Designing a minibinder against an ArsR-type protein from Maritalea

The starting design is a helical minibinder of 65 residues that rests its first two helices against an HTH arsR-type domain-containing protein from Maritalea.

Target sequence, possibly one domain of the protein: MLSREQIEDAASLAHAFSSTTRMQILLELLQGERCVEELSKLTEYNAANCSQHLQLLRRLKIVRAFRRGHSNFYCLEHTEHVRSVLCALSQQSEV

Starting design: SLAEFLRLMLRVMRERGGRVSIKDLENIREFLEALLMAEEDMDEESRRLVSETIEEIDEIIRRKQ

Predicted starting complex, target first:
């Protein structure tokens, strides 16, 4: 049975998934924790653009930030729906 | 846009859904059902894409059993 929280989470995920840039960021975060500089290199979007999307994703509670050493890192929140969607999208991207 | 994402999801399920675990398929199905409840104002194309994707997921799960 779906809770109110699950319904609200689905609306947030729909918002997050509606941007190609945010989807690329999320797929990289599925592979591991990343700082903004790493995400910029991996996605080929500049650091300011990545940071803006990460702030939105954090407000939607899809990613969280933490400090490691002197840098801020981002990782996916522990939600099964986010991970399942991203895993399905990442299946066999090889040529 | 939401429709662009949903078109991608449907394509992924049709082309690669057999490689997706039953657990992930069930989680994605639950997300799609919750989305229909959360987005009452969803446009007709997006609503259709969600419904078609749920049907595709159900068929994939049936084939895996």
């Amino acid at each position: 049975m779906l809770s109110r929280e699950q319904i609200e989470d689905a609306a947030s995920l729909a918002h997050a998934f509606s941007s190609t840039t945010r989807m690329q960021i999320l797929l990289e975060l599925l592979q591991g924790e990343r700082c903004v500089e790493e995400l910029s290199k991996l996605t080929e979007y500049n650091a300011a653009n990545c940071s803006q999307h990460l702030q939105l994703l954090r407000r939607l509670k899809i990613v969280r930030a933490f400090r490691r050493g002197h840098s801020n890192f981002y990782c996916l929140e522990h939600t099964e729906h986010v991970r399942s969607v991203l895993c399905a999208l990442s299946q066999q991207s090889e040529v | 846009s939401l429709a662009e994402f949903l078109r991608l999801m449907l394509r992924v399920m049709r082309e690669r859904g057999g490689r997706v675990s039953i657990k992930d398929l069930e989680n994605i199905r639950e997300f799609l059902e919750a989305l229909l409840m959360a987005e009452e104002d969803m446009d007709e194309e997006s609503r259709r894409l969600v419904s078609e994707t749920i049907e595709e997921i159900d068929e994939i799960i049936r084939r895996k059993q």

Target residues are always identified as such, and all others belong to the binder. Helix 1 sets F5, L8 and M9 against a hydrophobic surface formed by target F17, V85 and L89. Helix 2 places F31 among target A10, L13, F17, H81 and V85, while D24 and N27 hydrogen-bond to target S84. All structures and binding effects here are computed rather than measured, so they may be mistaken.

1. What does S1L/R19Y do to the starting design, where S1 makes a backbone hydrogen bond with target S18 and R19 grazes target Q91? It is predicted to impair binding greatly, and the binder can no longer be placed reliably. A backbone bond does not require serine, so the contacts offer no clear explanation.

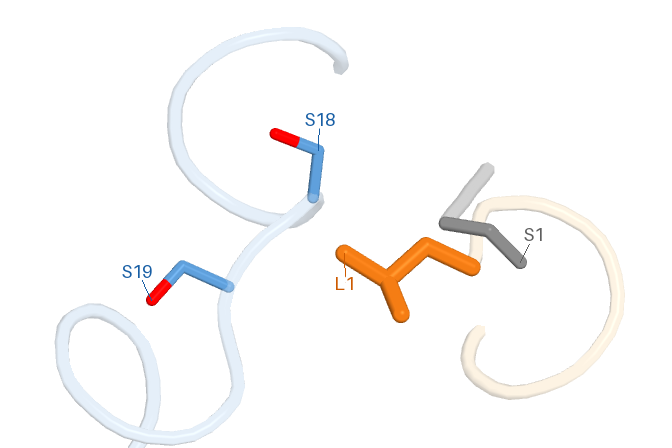
S1L beside target S18 and S19, with the old side chain gray, the new one orange and target residues blue. Throughout, dashed lines are the polar contacts of just the one model drawn; the text follows the consensus of the predictions, so the two can differ.

2. L2 rests against target A14, E30 hydrogen-bonds to target Q6 and H81, F31 fills the central patch, and L35 brushes target A10 and A14. How does L2F/E30D/F31I/L35E fare? It is far inferior by the score, with no dependable binding position. Removing the central ring and putting a charge beside nonpolar alanines are both plausible causes.

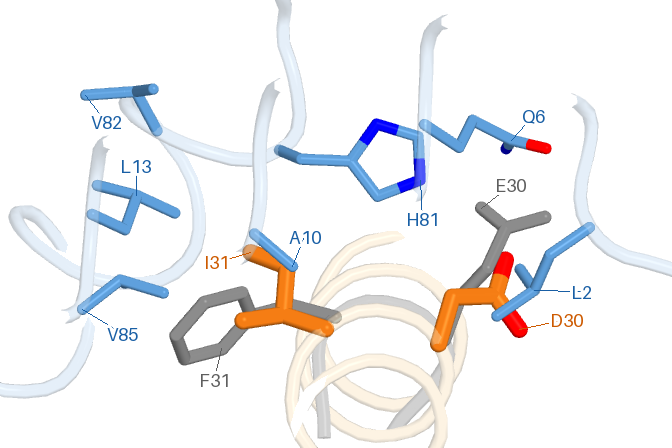
F31I and E30D with target L2, Q6, A10, L13, H81, V82 and V85.

3. Farther along helix 2, A34 only skims target L2, Q6, I7 and A10, while M37 lies against target L2 and I7. What follows from A34L/M37I? The pair is expected to help, and this design becomes the current lead. L34 settles against target L2 and Q6, and I37 keeps the methionine's partners. Leucine probably fills space that alanine leaves open, though neither substitution is tested alone.

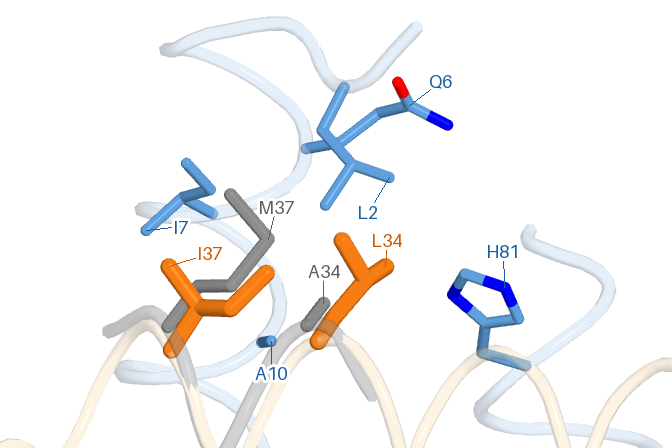
A34L and M37I with target L2, Q6, I7, A10 and H81.

4. What about K23R/E39M, given that K23 in helix 2 just reaches target E80 and loop residue E39 grazes target A11 and A14? The design is about level by the score, so neither substitution is kept. R23 forms a salt bridge with target E80, and M39 only brushes target A14. Water competes for exposed charges, which may limit what the bridge is worth.

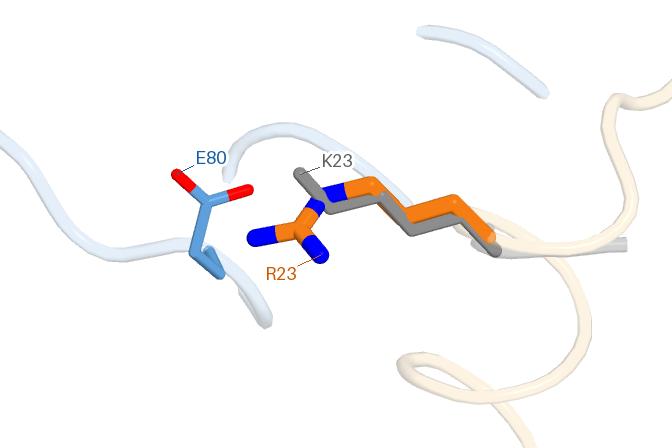
K23R beside target E80.

5. In the current lead, K23 still skims target E80, L34 meets target L2 and Q6, and neither loop residue E40 nor S51 in helix 3 has a lasting target contact. How does K23R/L34I/E40P/S51E compare? It is predicted to improve binding, and all four substitutions carry forward. R23 pairs with target E80, I34 nestles against target L2, I7 and A10, and M9 gains contact with target V85. Branched isoleucine may suit this nonpolar corner better than leucine, although P40 and E51, still clear of the target, could contribute indirectly.

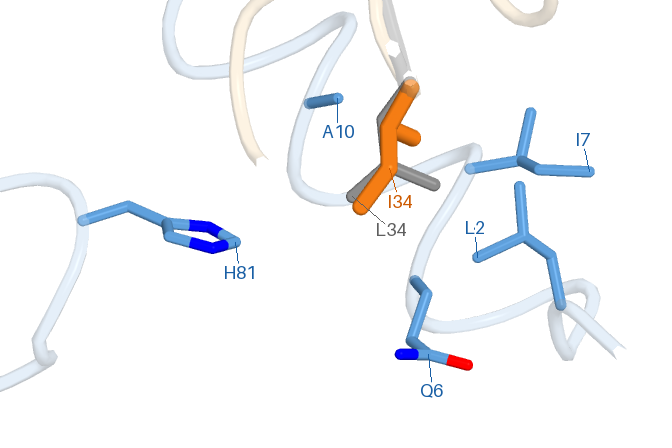
L34I with target L2, Q6, I7, A10 and H81.

6. R16 in helix 1 hydrogen-bonds to the backbone of target Q91, R23 pairs with target E80, D24 bonds to target S84, and I34 occupies the nonpolar corner. What is the effect of R16G/R23L/D24S/I34K? It is expected to hurt badly, and no convincing complex emerges. Lysine brings a charge to a hydrophobic surface, while glycine and leucine cannot supply the arginines' polar contacts. Any of these could be responsible.

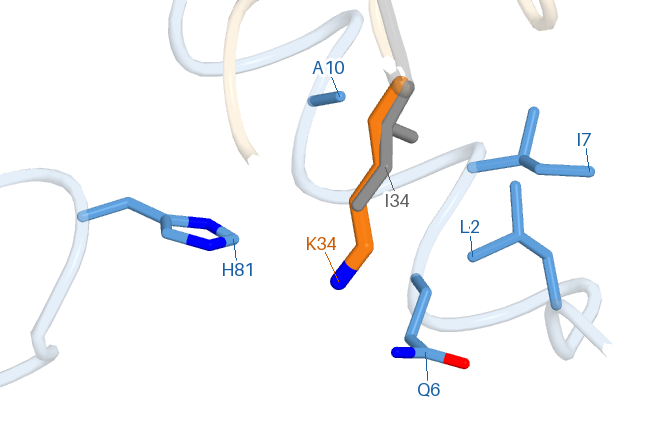
I34K laid onto the current lead's pose, with target L2, Q6, I7, A10 and H81.

7. What happens with F5S/R19H, when F5 lies against target F17, M23 and V85, and R19 now forms a salt bridge with target E94? The design is far inferior by the score, and its placement is uncertain. Serine is probably too small and polar to cover the surface under the phenylalanine ring, and mostly neutral histidine is a weak stand-in for arginine's charge.

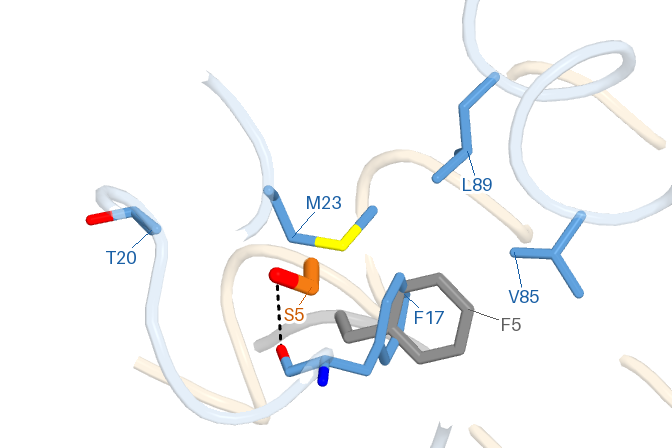
F5S with target F17, T20, M23, V85 and L89.

8. I34 contacts target L2, I7 and A10, and one helical turn later A38 sits against target I7 and A11. How do the larger side chains of I34F/A38I perform? They are predicted to impair binding severely, leaving no well-defined arrangement of the two proteins. Both are hydrophobic, so size or shape is the likely problem: either could hold helix 2 away from the target.

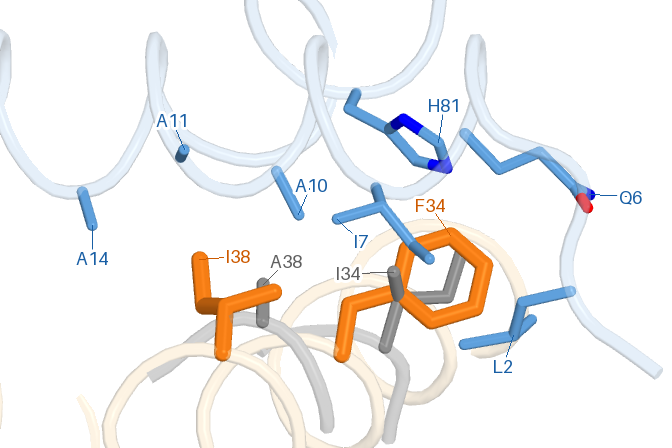
I34F and A38I with target L2, Q6, I7, A10, A11, A14 and H81.

9. D24 lies against target S84 and hydrogen-bonds to it, while E39 only grazes target A11. What comes of D24A/E39I? The pair is expected to hurt a great deal. A24 scarcely reaches target S84, and I39 skims target A14. L35 gains contact with target A10, but V20 leaves target A88 and N27 loses a hydrogen bond it makes to target E80 in the current lead. This suggests that aspartate helps hold its neighbors in position.

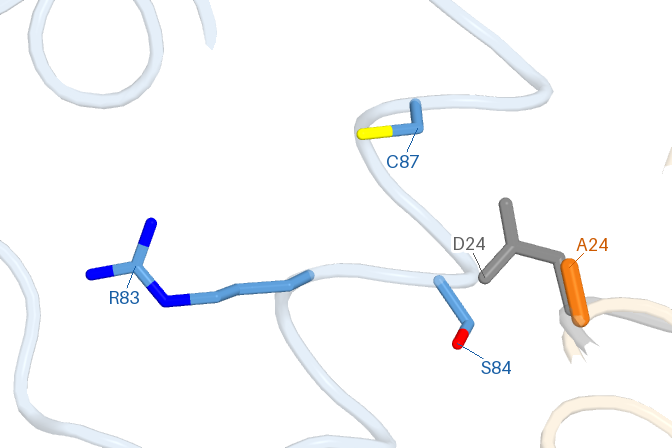
D24A with target R83, S84 and C87.

10. How does V12I/D24A fare, pairing the same change opposite target S84 with one at V12, a helix 1 residue lightly touching target A88 and L89? It too is far inferior by the score, this time without a trustworthy placement. The shared loss of aspartate's hydrogen bond is the simplest explanation, though crowding by isoleucine cannot be excluded.

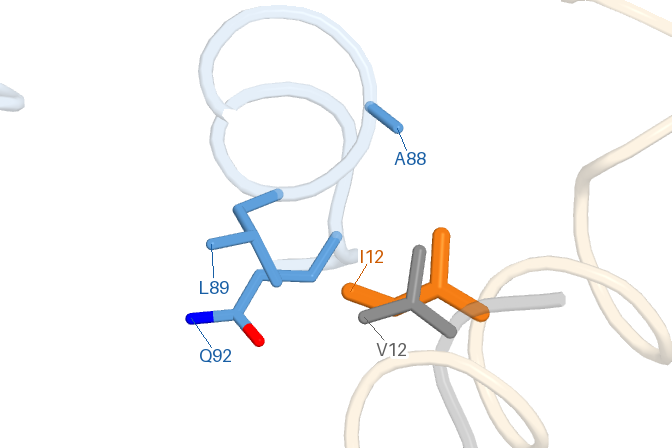
V12I with target A88, L89 and Q92.

11. F31 currently sits among target A10, L13, F17 and H81, and I37 rests on target I7. What does F31L/I37E do? It is predicted to impair binding sharply. L31 keeps the ring's other partners but loses target F17, E37 merely brushes target L2, and the binder's L2 loses a backbone hydrogen bond to target S18. Leucine seems too short to span the patch, and glutamate probably suits its nonpolar surroundings poorly.

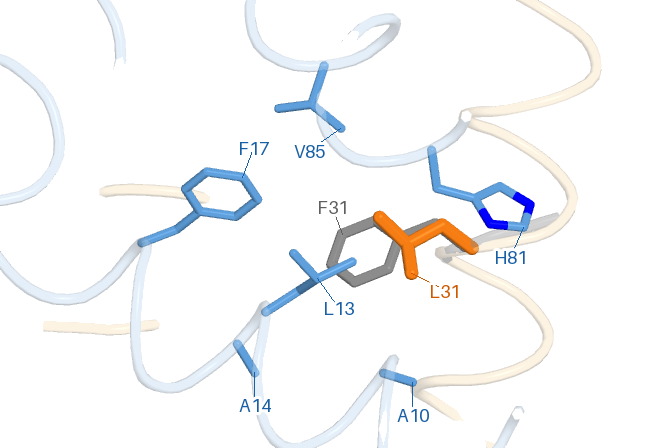
F31L with target A10, L13, A14, F17, H81 and V85.

12. What results from R23E/E30N, where R23 pairs with target E80 and E30 hydrogen-bonds to target H81? The design is expected to hurt binding heavily, and it finds no reliable position. Glutamate at 23 would likely repel target E80, and the shorter asparagine may not reach the histidine.

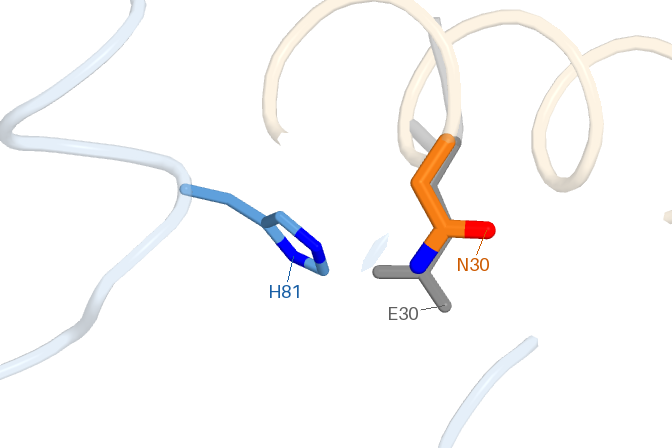
E30N beside target H81.

13. S21, in the loop before helix 2, has no lasting target contact, and E39, in the loop after it, grazes target A11. How does S21R/E39M compare? It is superior by the score and becomes the current lead. R21 makes no steady contact and M39 only skims target A14, so the contacts do not explain the gain. E39M brings no net benefit alongside K23R in design 4, which hints that R21 or the changed background matters.

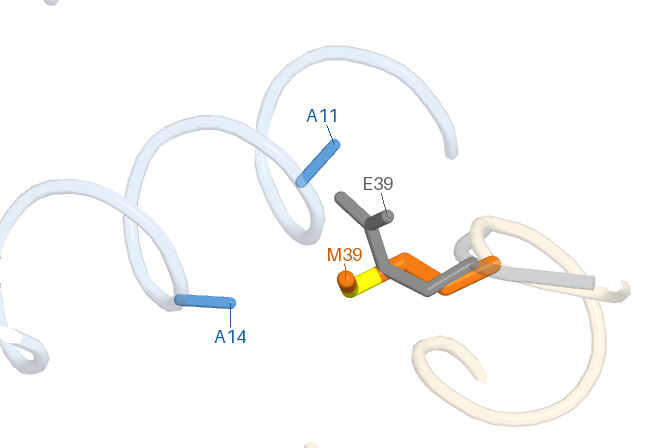
E39M with target A11 and A14.

14. L2 touches target A14 and S18, R19 brushes target Q91, D24 bonds to target S84, and I28 lies across target S84 and V85. What follows from L2M/R19I/D24R/I28T? These substitutions are predicted to impair binding greatly, and the complex is poorly defined. Bulky arginine probably cannot reproduce aspartate's bond, while threonine offers less hydrophobic cover for the target's valine.

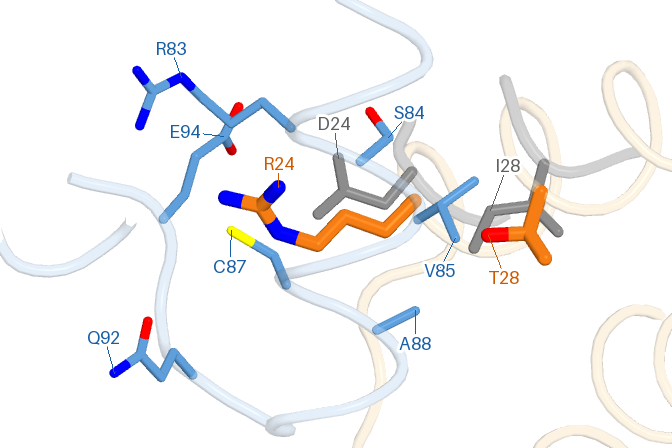
D24R and I28T with target R83, S84, V85, C87, A88, Q92 and E94.

15. What is the effect of F5S/L35Y, which removes a ring beside target F17 and V85 and adds one where L35 now meets target A10 and A14? By the score it is far inferior, with no settled way of docking. The result again points to a need for F5, although tyrosine may also crowd the two alanines.

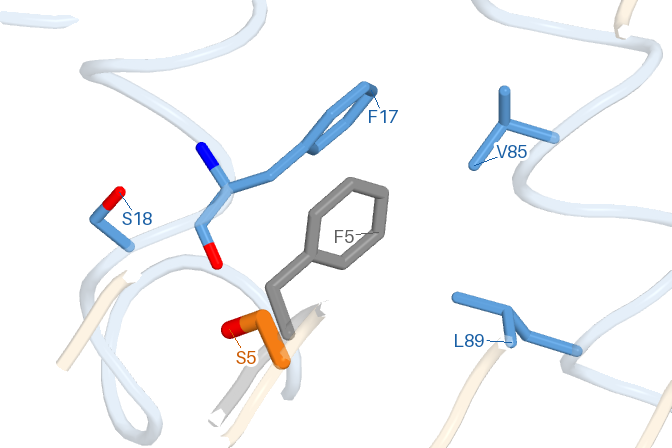
F5S laid onto the current lead's pose, with target F17, S18, V85 and L89.

16. S1 bonds through its backbone to target S18, F5 covers target F17 and V85, E30 bonds to target H81, and L35 meets target A10 and A14. How does S1A/F5S/E30Q/L35F perform? It is expected to hurt severely, and its position on the target is unresolved. Every design with F5S does poorly, making that substitution the main suspect, though it never appears alone.

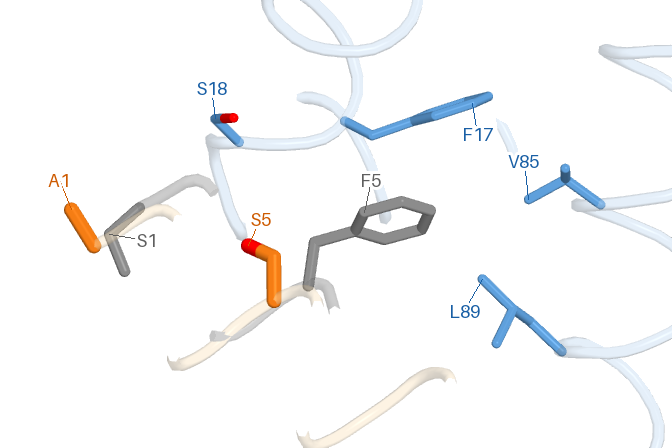
F5S and S1A laid onto the current lead's pose, with target F17, S18, V85 and L89.

The best overall is design 13, which differs from the start by S21R/K23R/A34I/M37I/E39M/E40P/S51E. It is far superior to the start by the score, and its interface is predicted with confidence.

Final design: SLAEFLRLMLRVMRERGGRVRIRDLENIREFLEILLIAMPDMDEESRRLVEETIEEIDEIIRRKQ

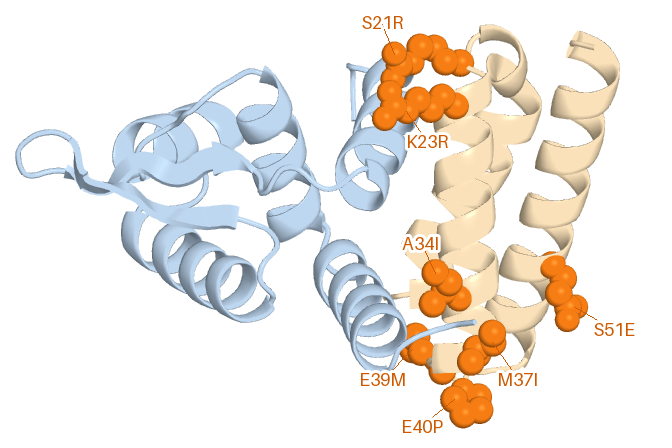
The whole final complex, with the target pale blue, the binder pale orange and side chains that differ from the start as orange spheres.

The predictions favor a hydrophobic center built on F5 and F31, both reaching target F17 and V85, supported by L8 and M9 at target L89 and by I28 at target V85. Opposite target L2, I7, A10 and A14, they favor aliphatic side chains of moderate size, I34, L35 and I37, beside a small A38. Around this center they favor matched polar groups: D24 and N27 for target S84, E30 for target H81, R16 for the backbone of target Q91, and a positive charge at 23 facing target E80.

Because the substitutions come in groups, the cautions about single positions are inferences. The predictions argue against shrinking F5 or F31, replacing D24, reversing the charge at 23, placing charges at 34, 35 or 37, and adding rings at 34 or 35 or bulk at 38.